Interviewer: What surface does this 72-residue minibinder cover on its target, an exosome subunit from Nanoarchaeota?

The target sequence: MRISFVLLRVNIHEWDDKNRILNAIDLLLKDIDRKKIEINNYKDKGLISNIIEVYEIKINNKNSIDIFFRNLISLGLKFENIKSNCNFDENYNIYLRIDKNELTLNKIIKLHYTEDSFLLKISFDHYKKDKEIVLNYLKEYLENINKKFLYNNI

The starting binder: MLEELKEELRRDGRASIELKNKDREALRKTALEVVRAMREAFPGGNPSNSDPGYQDKDGNYVVRLYFRLARQ

Here is the predicted structure of the unmutated complex.
């Protein structure tokens, strides 16, 4: 089983601090070659705000995915918080909601269920129709990422 | 109302407020004004984020604004 891709999405409402949100994206993408990932942004009308800017970032190459999760771990992502805060879809993709304020203001990954967040989708290649298998794989993956970058980059 | 929001933020390090209006534009302007006032009162670390908003069964536009203090 491998992580096939991750998709990161965030909305920027007209009352948001756009520069802080863009800086948060830069933290998440630190040391990732932007030529190797898909970054899309577009403007739309919101229900209440006149303009919503949407950023969508798709990462599907192994090295960039590994660096992305290194960045998340360095910002405080822990598996125990994923286990208690994740949602699954019918294909066993994992969805996480990252607190927009905690990341943009305090540079900390904090997971919760609010609707206005950085939305993170984690897709896996070989679907095991079992949430526990997917969660155990992700736990081991994150442990290996932490080990890989701590020992190889010191 | 705004003073209660400021006091909540000072006390708890986080605050939120639900805004509701049948007039979309009035709600939008209120949200912008609340965010502006909160940034002036807390210039070092009170970004505003909101739910996307919705329209309830009575036709009111509804949005919730969230505030946090900077740590440090």
């Amino acid at each position: 089983m491998r992580i096939s891709f991750v998709l990161l999405r965030v909305n920027i409402h007209e009352w948001d601090d756009k520069n802080r949100i863009l800086n948060a994206i830069d933290l998440l993408l630190k040391d990732i070659d932007r030529k190797k990932i898909e970054i899309n942004n577009y403007k739309d009308k919101g229900l209440i705000s006149n303009i919503i800017e949407v950023y969508e970032i798709k990462i599907n190459n192994k090295n960039s995915i590994d660096i992305f999760f290194r960045n998340l771990i360095s910002l405080g992502l822990k598996f125990e918080n994923i286990k208690s805060n994740c949602n699954f879809d019918e294909n066993y993709n994992i969805y996480l909601r990252i607190d927009k304020n905690e990341l943009t203001l305090n540079k900390i990954i904090k997971l919760h269920y609010t609707e206005d967040s950085f939305l993170l989708k984690i897709s896996f290649d070989h679907y095991k129709k079992d949430k526990e298998i997917v969660l155990n794989y992700l736990k081991e993956y994150l442990e290996n990422i932490n080990k890989k970058f701590l020992y190889n980059n010191i | 109302m705004l003073e209660e929001l400021k006091e909540e933020l000072r006390r708890d390090g986080r605050a939120s407020i639900e805004l509701k209006n049948k007039d979309r534009e009035a709600l939008r302007k209120t949200a912008l004004e609340v965010v502006r006032a909160m940034r002036e009162a807390f210039p070092g670390g009170n970004p505003s984020n909101s739910d996307p908003g919705y329209q309830d069964k009575d036709g009111n536009y509804v949005v919730r604004l969230y505030f946090r203090l900077a740590r440090q």

Designer: It covers target loops bearing the hydrophobic W15, L47 and I48, with acidic residues nearby, and a helical stretch from K100 to N106. Every structure and binding effect here comes from computation, not measurement.

Interviewer: Each design mutates the incumbent, the best binder so far. What about R28H+Y61M+R71Y? The arginines form salt bridges with target E14 and E102, and Y61 rests on target L47 and I48.

Designer: Predicted affinity decreases, so the start stays. M61 keeps its partners and H28 hydrogen-bonds to target E14, but both salt bridges disappear, which may explain the loss.

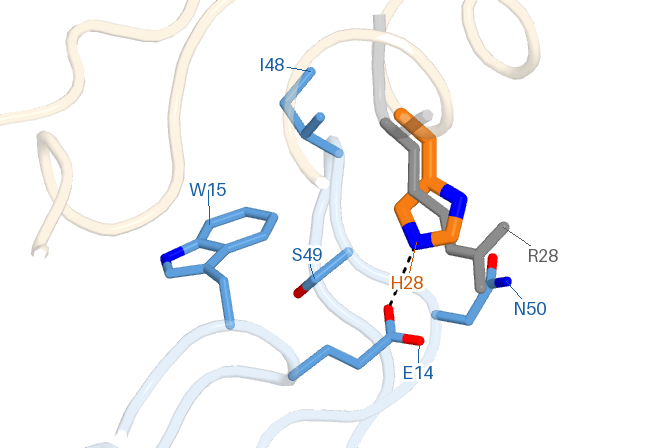
R28H near target E14, S49 and N50, with the old side chain gray, the new one orange and target residues blue. Only one of the repeated predictions is pictured each time, with dashes for its possible hydrogen bonds; some don't hold up in repeat predictions, and the text doesn't count them.

Interviewer: In G45T+N46D+R68L, the first two positions only graze target R20 and L105, while R68 pairs with target D99 and E102. What happens?

Designer: Computed binding goes up, and this becomes the incumbent. D46 forms a salt bridge with target R20, which also bonds to the T45 backbone. L68 lies against target N101, E102 and L105. The new charge pair and packing probably outweigh the lost bridges, though no mutation can be credited alone.

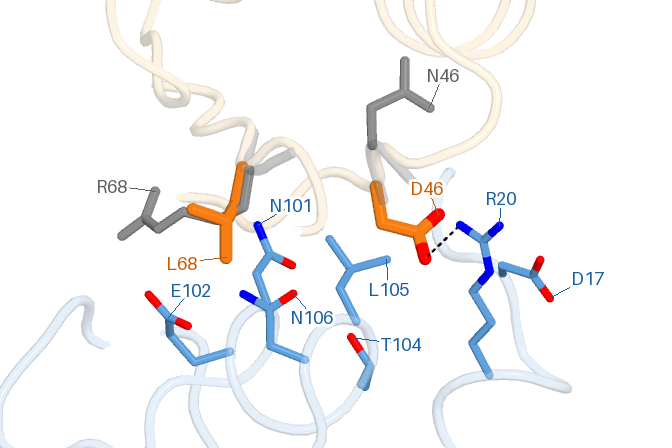
R68L and N46D beside target R20, N101, E102 and L105.

Interviewer: And R24D+R39H+P47I? R24 hydrogen-bonds to target N50 and the I48 backbone, R39 bonds to the target's W15 backbone, and P47 touches W15.

Designer: It is much less likely to bind, by the model. D24 finds target S49, but neither H39 nor I47 holds a lasting contact. Histidine may be too short to reach where arginine does.

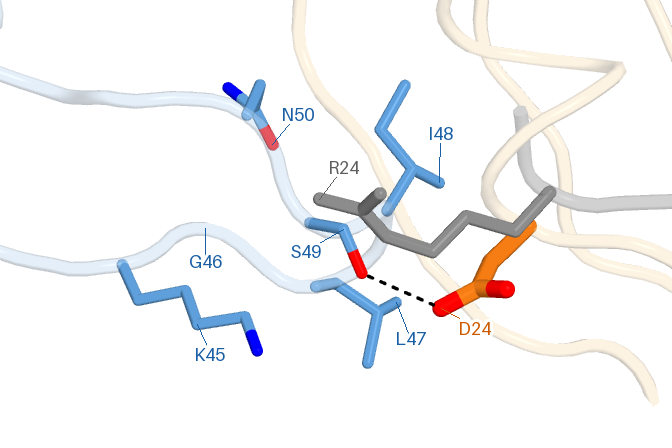
R24D beside target L47, I48, S49 and N50.

Interviewer: R24V+R28K+L32Y changes R24 again, along with the arginine paired with target E14 and a leucine against target E14 and W15. How does it fare?

Designer: Predicted affinity decreases sharply. K28 keeps the salt bridge and Y32 adds a hydrogen bond to target E14, but V24 offers only packing on target I48. Losing the R24 hydrogen bonds may matter, as may the backbone bonds lost at binder positions 43, 45 and 46.

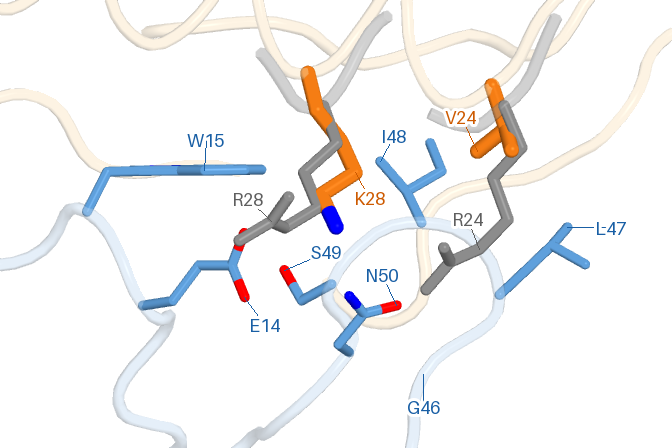
R28K and R24V with target E14, W15, I48 and N50.

Interviewer: What of R24M+D46E+V62A? R24 bonds to target I48 and N50, D46 pairs with target R20, and V62 hardly reaches target I48.

Designer: Computed binding goes down. E46 keeps the aspartate's contacts and A62 stays peripheral. M24 leans on target L47 and I48 without hydrogen bonds, and two binder backbone bonds to target R20 vanish. Either loss could contribute.

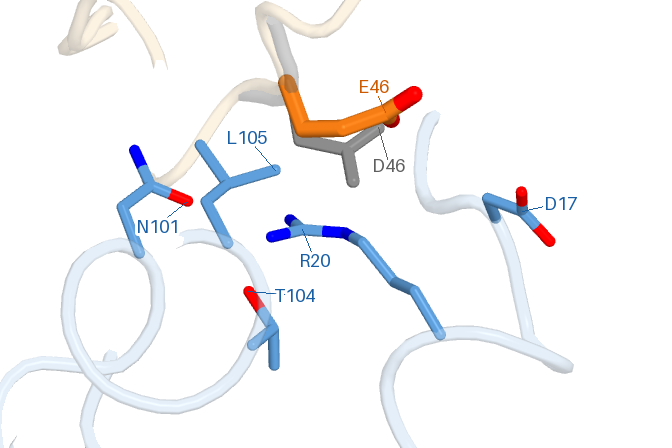
D46E among target D17, R20, N101 and L105.

Interviewer: Take A31V+G44N+P47V. Both A31 and P47 touch target W15, while G44 skims target L105.

Designer: This design is more likely to bind, by the model, and takes over as incumbent. V31, on helix 2, still meets target W15, and N44 makes little contact. The backbones of V47 and Y66 gain hydrogen bonds to target N101. Fuller packing on the tryptophan or better seated strands could be responsible, but the effects aren't separated.

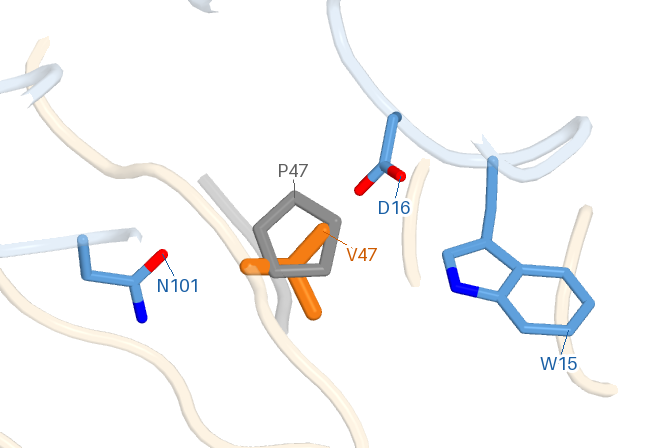
P47V near target W15, D16 and N101.

Interviewer: How about V35F+D46Q+N49M? V35 sits on target W15, D46 bonds to target R20 and T104, and N49 hydrogen-bonds to target H13 and W15.

Designer: There is a large decrease in predicted affinity. F35 remains on target W15, Q46 reduces the R20 salt bridge to a hydrogen bond, and M49 touches H13 and W15 without bonding to them. Strand 2 seems to need its specific polar pairings.

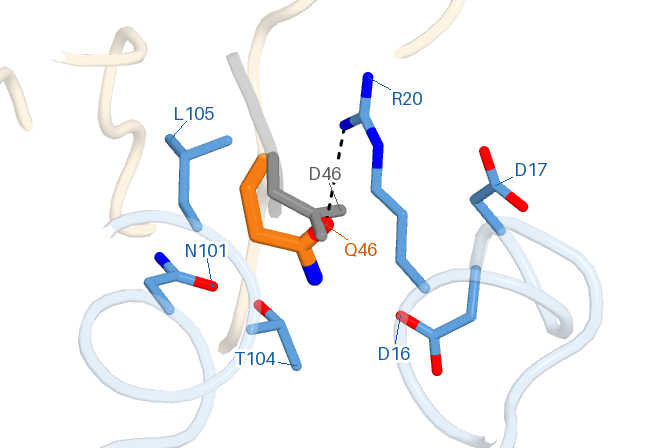
D46Q with target R20, N101, T104 and L105.

Interviewer: And R24I+L27G+L68Y? R24 and L27 both engage target I48, and L68 covers target N101, E102 and L105.

Designer: Computed binding goes down steeply. I24 packs without hydrogen bonding, G27 loses hold of the target, and Y68 retains only target N101. Two patches thus lose contacts, and the flexible glycine may also weaken helix 2.

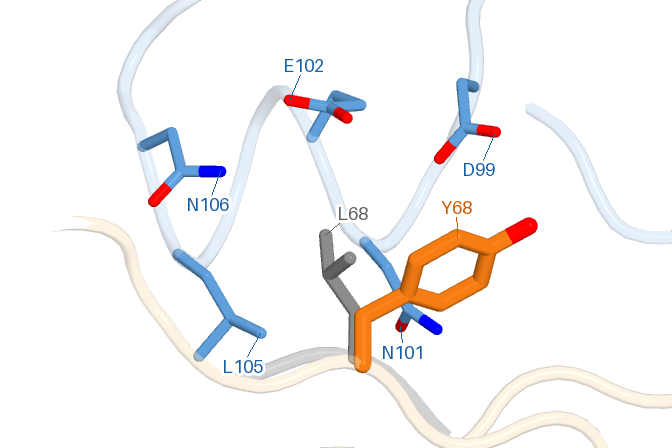
L68Y beside target N101, E102 and L105.

Interviewer: In G53P+Y61L+F67W, Y61 touches target L47, while G53 and F67 only brush target L47 and N101, respectively. The result?

Designer: By the model, it is less likely to bind. P53 and L61 both contact target L47 and I48, and W67 stays marginal. The backbone bond from V47 to target N101 is lost, so the added hydrophobic contact may come at the expense of fit elsewhere.

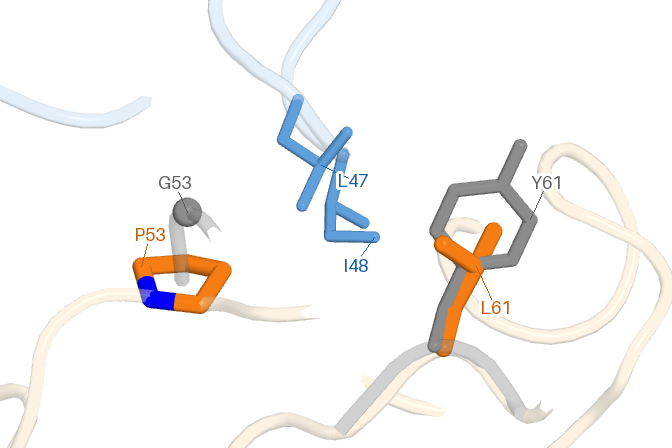
Y61L and G53P next to target L47 and I48.

Interviewer: What does D46Q+N49I+G53P do? It alters the partner of target R20, the asparagine bonded to target H13 and W15, and the glycine near target L47.

Designer: Predicted affinity decreases. Q46 lies along target N101, T104 and L105 with no salt bridge, I49 loses the bonds to H13 and W15, and P53 meets L47. Packing appears to be a poor substitute for those polar interactions.

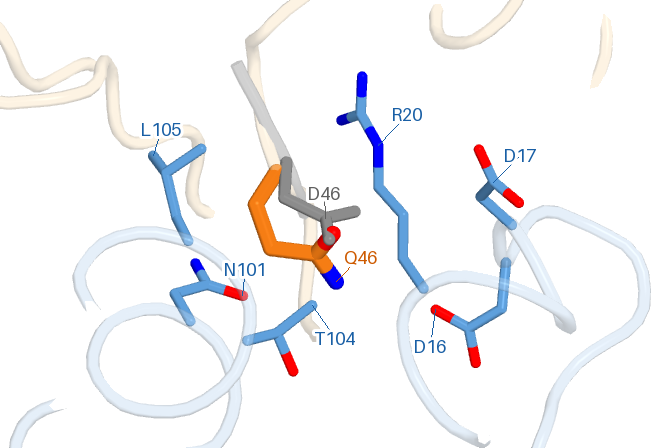
D46Q amid target D17, R20, N101 and T104.

Interviewer: Consider N44W+D46E+D51H. N44 is at the fringe, D46 bonds to target R20 and T104, and D51 sits near the like-charged target E115.

Designer: Here computed binding goes down. W44 remains at the fringe, and H51 removes the like-charge pairing. E46 still pairs with target R20, but loses the T104 bond and approaches the acidic D16 and D17. Glutamate's extra length may fit this spot less well.

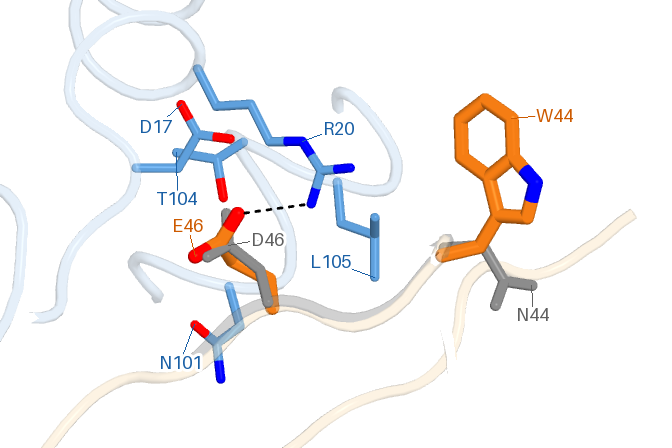
D46E and N44W near target D17, R20, T104 and L105.

Interviewer: And V47L+S48Q+L68H? The V47 and S48 backbones bond to target N101, and L68 spans target N101, E102 and L105.

Designer: The model makes it far less likely to bind. L47 scarcely contacts the target, Q48 rests on target K100 and N101, and H68 loses target E102. Both backbone bonds are gone, suggesting that strand 2 sits less snugly.

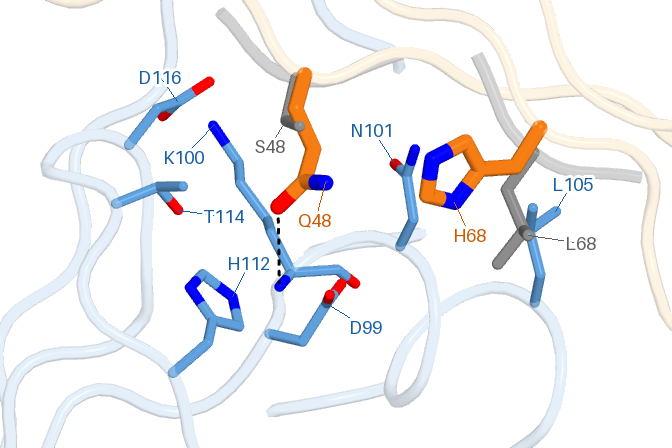
S48Q and L68H with target K100, N101, L105 and D116.

Interviewer: What about V31W+D46W+R71D? V31 touches target W15, while D46 and R71 pair with target R20 and E102.

Designer: Predicted affinity decreases greatly, and the binder has no reliable placement from which to read contacts. Two tryptophans could crowd the interface, and D71 could repel target E102.

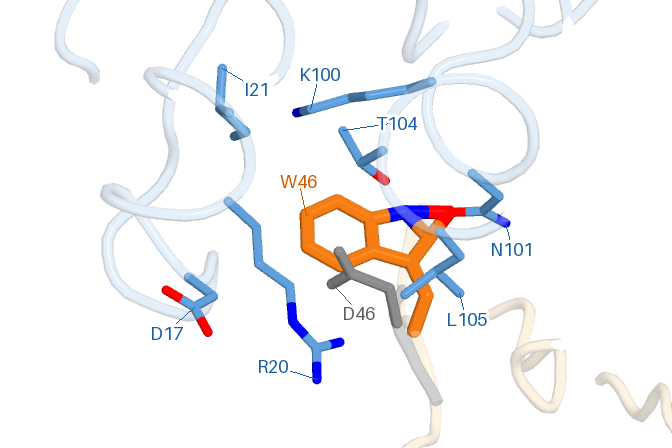
D46W with target D17, R20, T104 and L105.

Interviewer: D46Q+V47I+P52K changes the partner of target R20, a valine whose backbone bonds to target N101, and a proline just within reach of target L47. How does it compare?

Designer: Computed binding goes down a long way. Q46 packs against target N101, T104 and L105, while I47 and K52 make little or no contact. Losing the salt bridge and backbone bond together is a plausible cause.

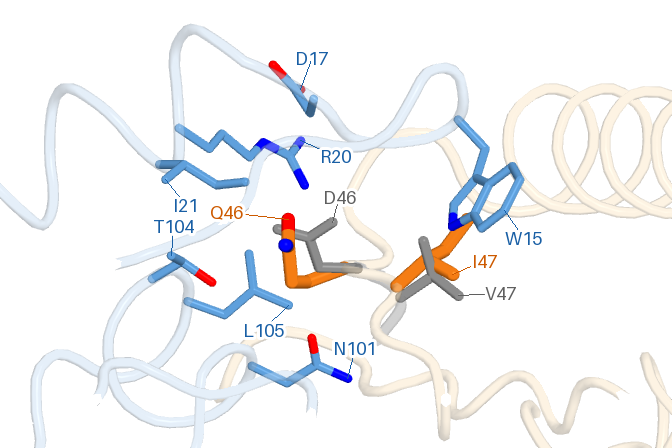
D46Q and V47I near target W15, R20, N101 and L105.

Interviewer: And R24E+R28M+R71F? R24 bonds to target I48 and N50, and the other arginines pair with target E14 and E102.

Designer: It comes out less likely to bind in the model. E24 hydrogen-bonds to target S49, M28 touches target E14 and I48, and F71 reaches target I108. These gains apparently don't make up for the arginines' bonds, including two salt bridges.

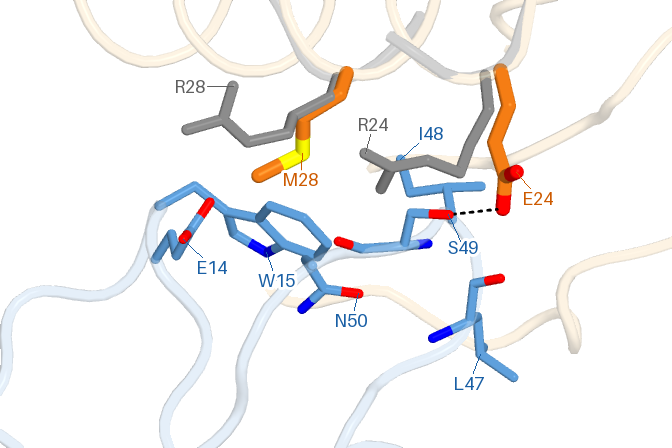
R24E and R28M beside target E14, I48, S49 and N50.

Interviewer: How does R28D+L32Y+L68D fare? R28 pairs with target E14, L32 lies on target E14 and W15, and L68 on target N101, E102 and L105.

Designer: Predicted affinity decreases markedly, and no dependable binding arrangement emerges. The aspartates would face target E14 and E102, so repulsion is a reasonable guess.

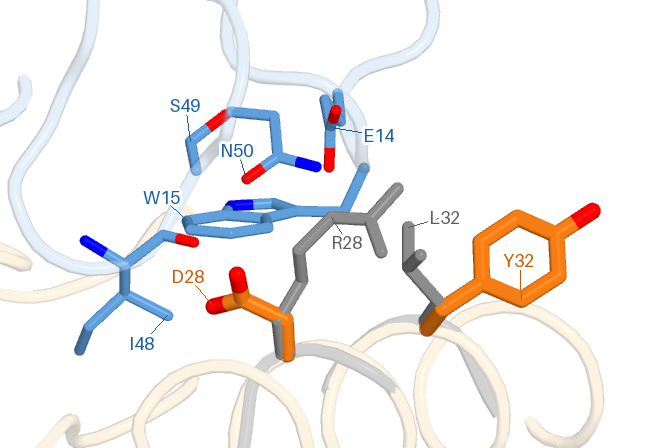
R28D and L32Y laid onto the incumbent's pose, near target E14, W15 and N50.

Interviewer: Which design is best overall?

Designer: The one carrying A31V+G44N+G45T+N46D+P47V+R68L. By the model, it is far more likely to bind than the start, and its interface is confidently predicted.

Its sequence: MLEELKEELRRDGRASIELKNKDREALRKTVLEVVRAMREAFPNTDVSNSDPGYQDKDGNYVVRLYFLLARQ

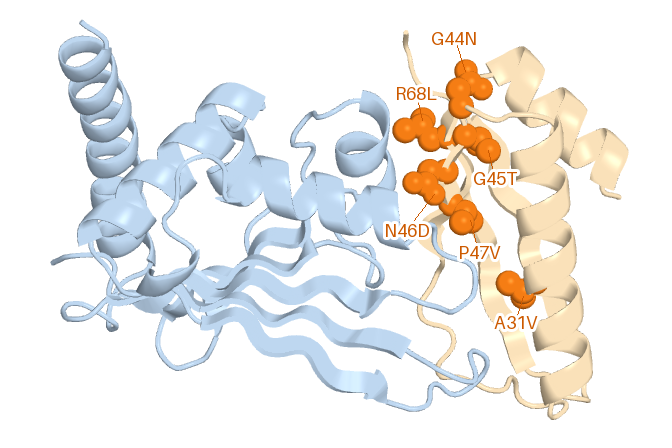
The final complex, with the target pale blue, the binder pale orange and side chains changed from the start as orange spheres.

Interviewer: So what does this target want from a binder?

Designer: On helix 2, the predictions favor modest aliphatic side chains: V31, L32 and V35 around target W15, and L27 on target I48. Arginines flank them, with R24 bonding to target I48 and N50, R28 to target E14, and R39 to the target's W15 backbone.

On strand 2, they favor a short acid at 46 for target R20, valine and serine at 47 and 48 with backbones bonded to target N101, and asparagine at 49 for target H13 and W15. Leucine at 68 and arginine at 71 suit the target helix around E102.

They disfavor acids facing target E14 or E102, extra bulk at binder positions 46 to 49, and trading polar bonds for packing alone. Since the mutations come in groups, each preference is an inference.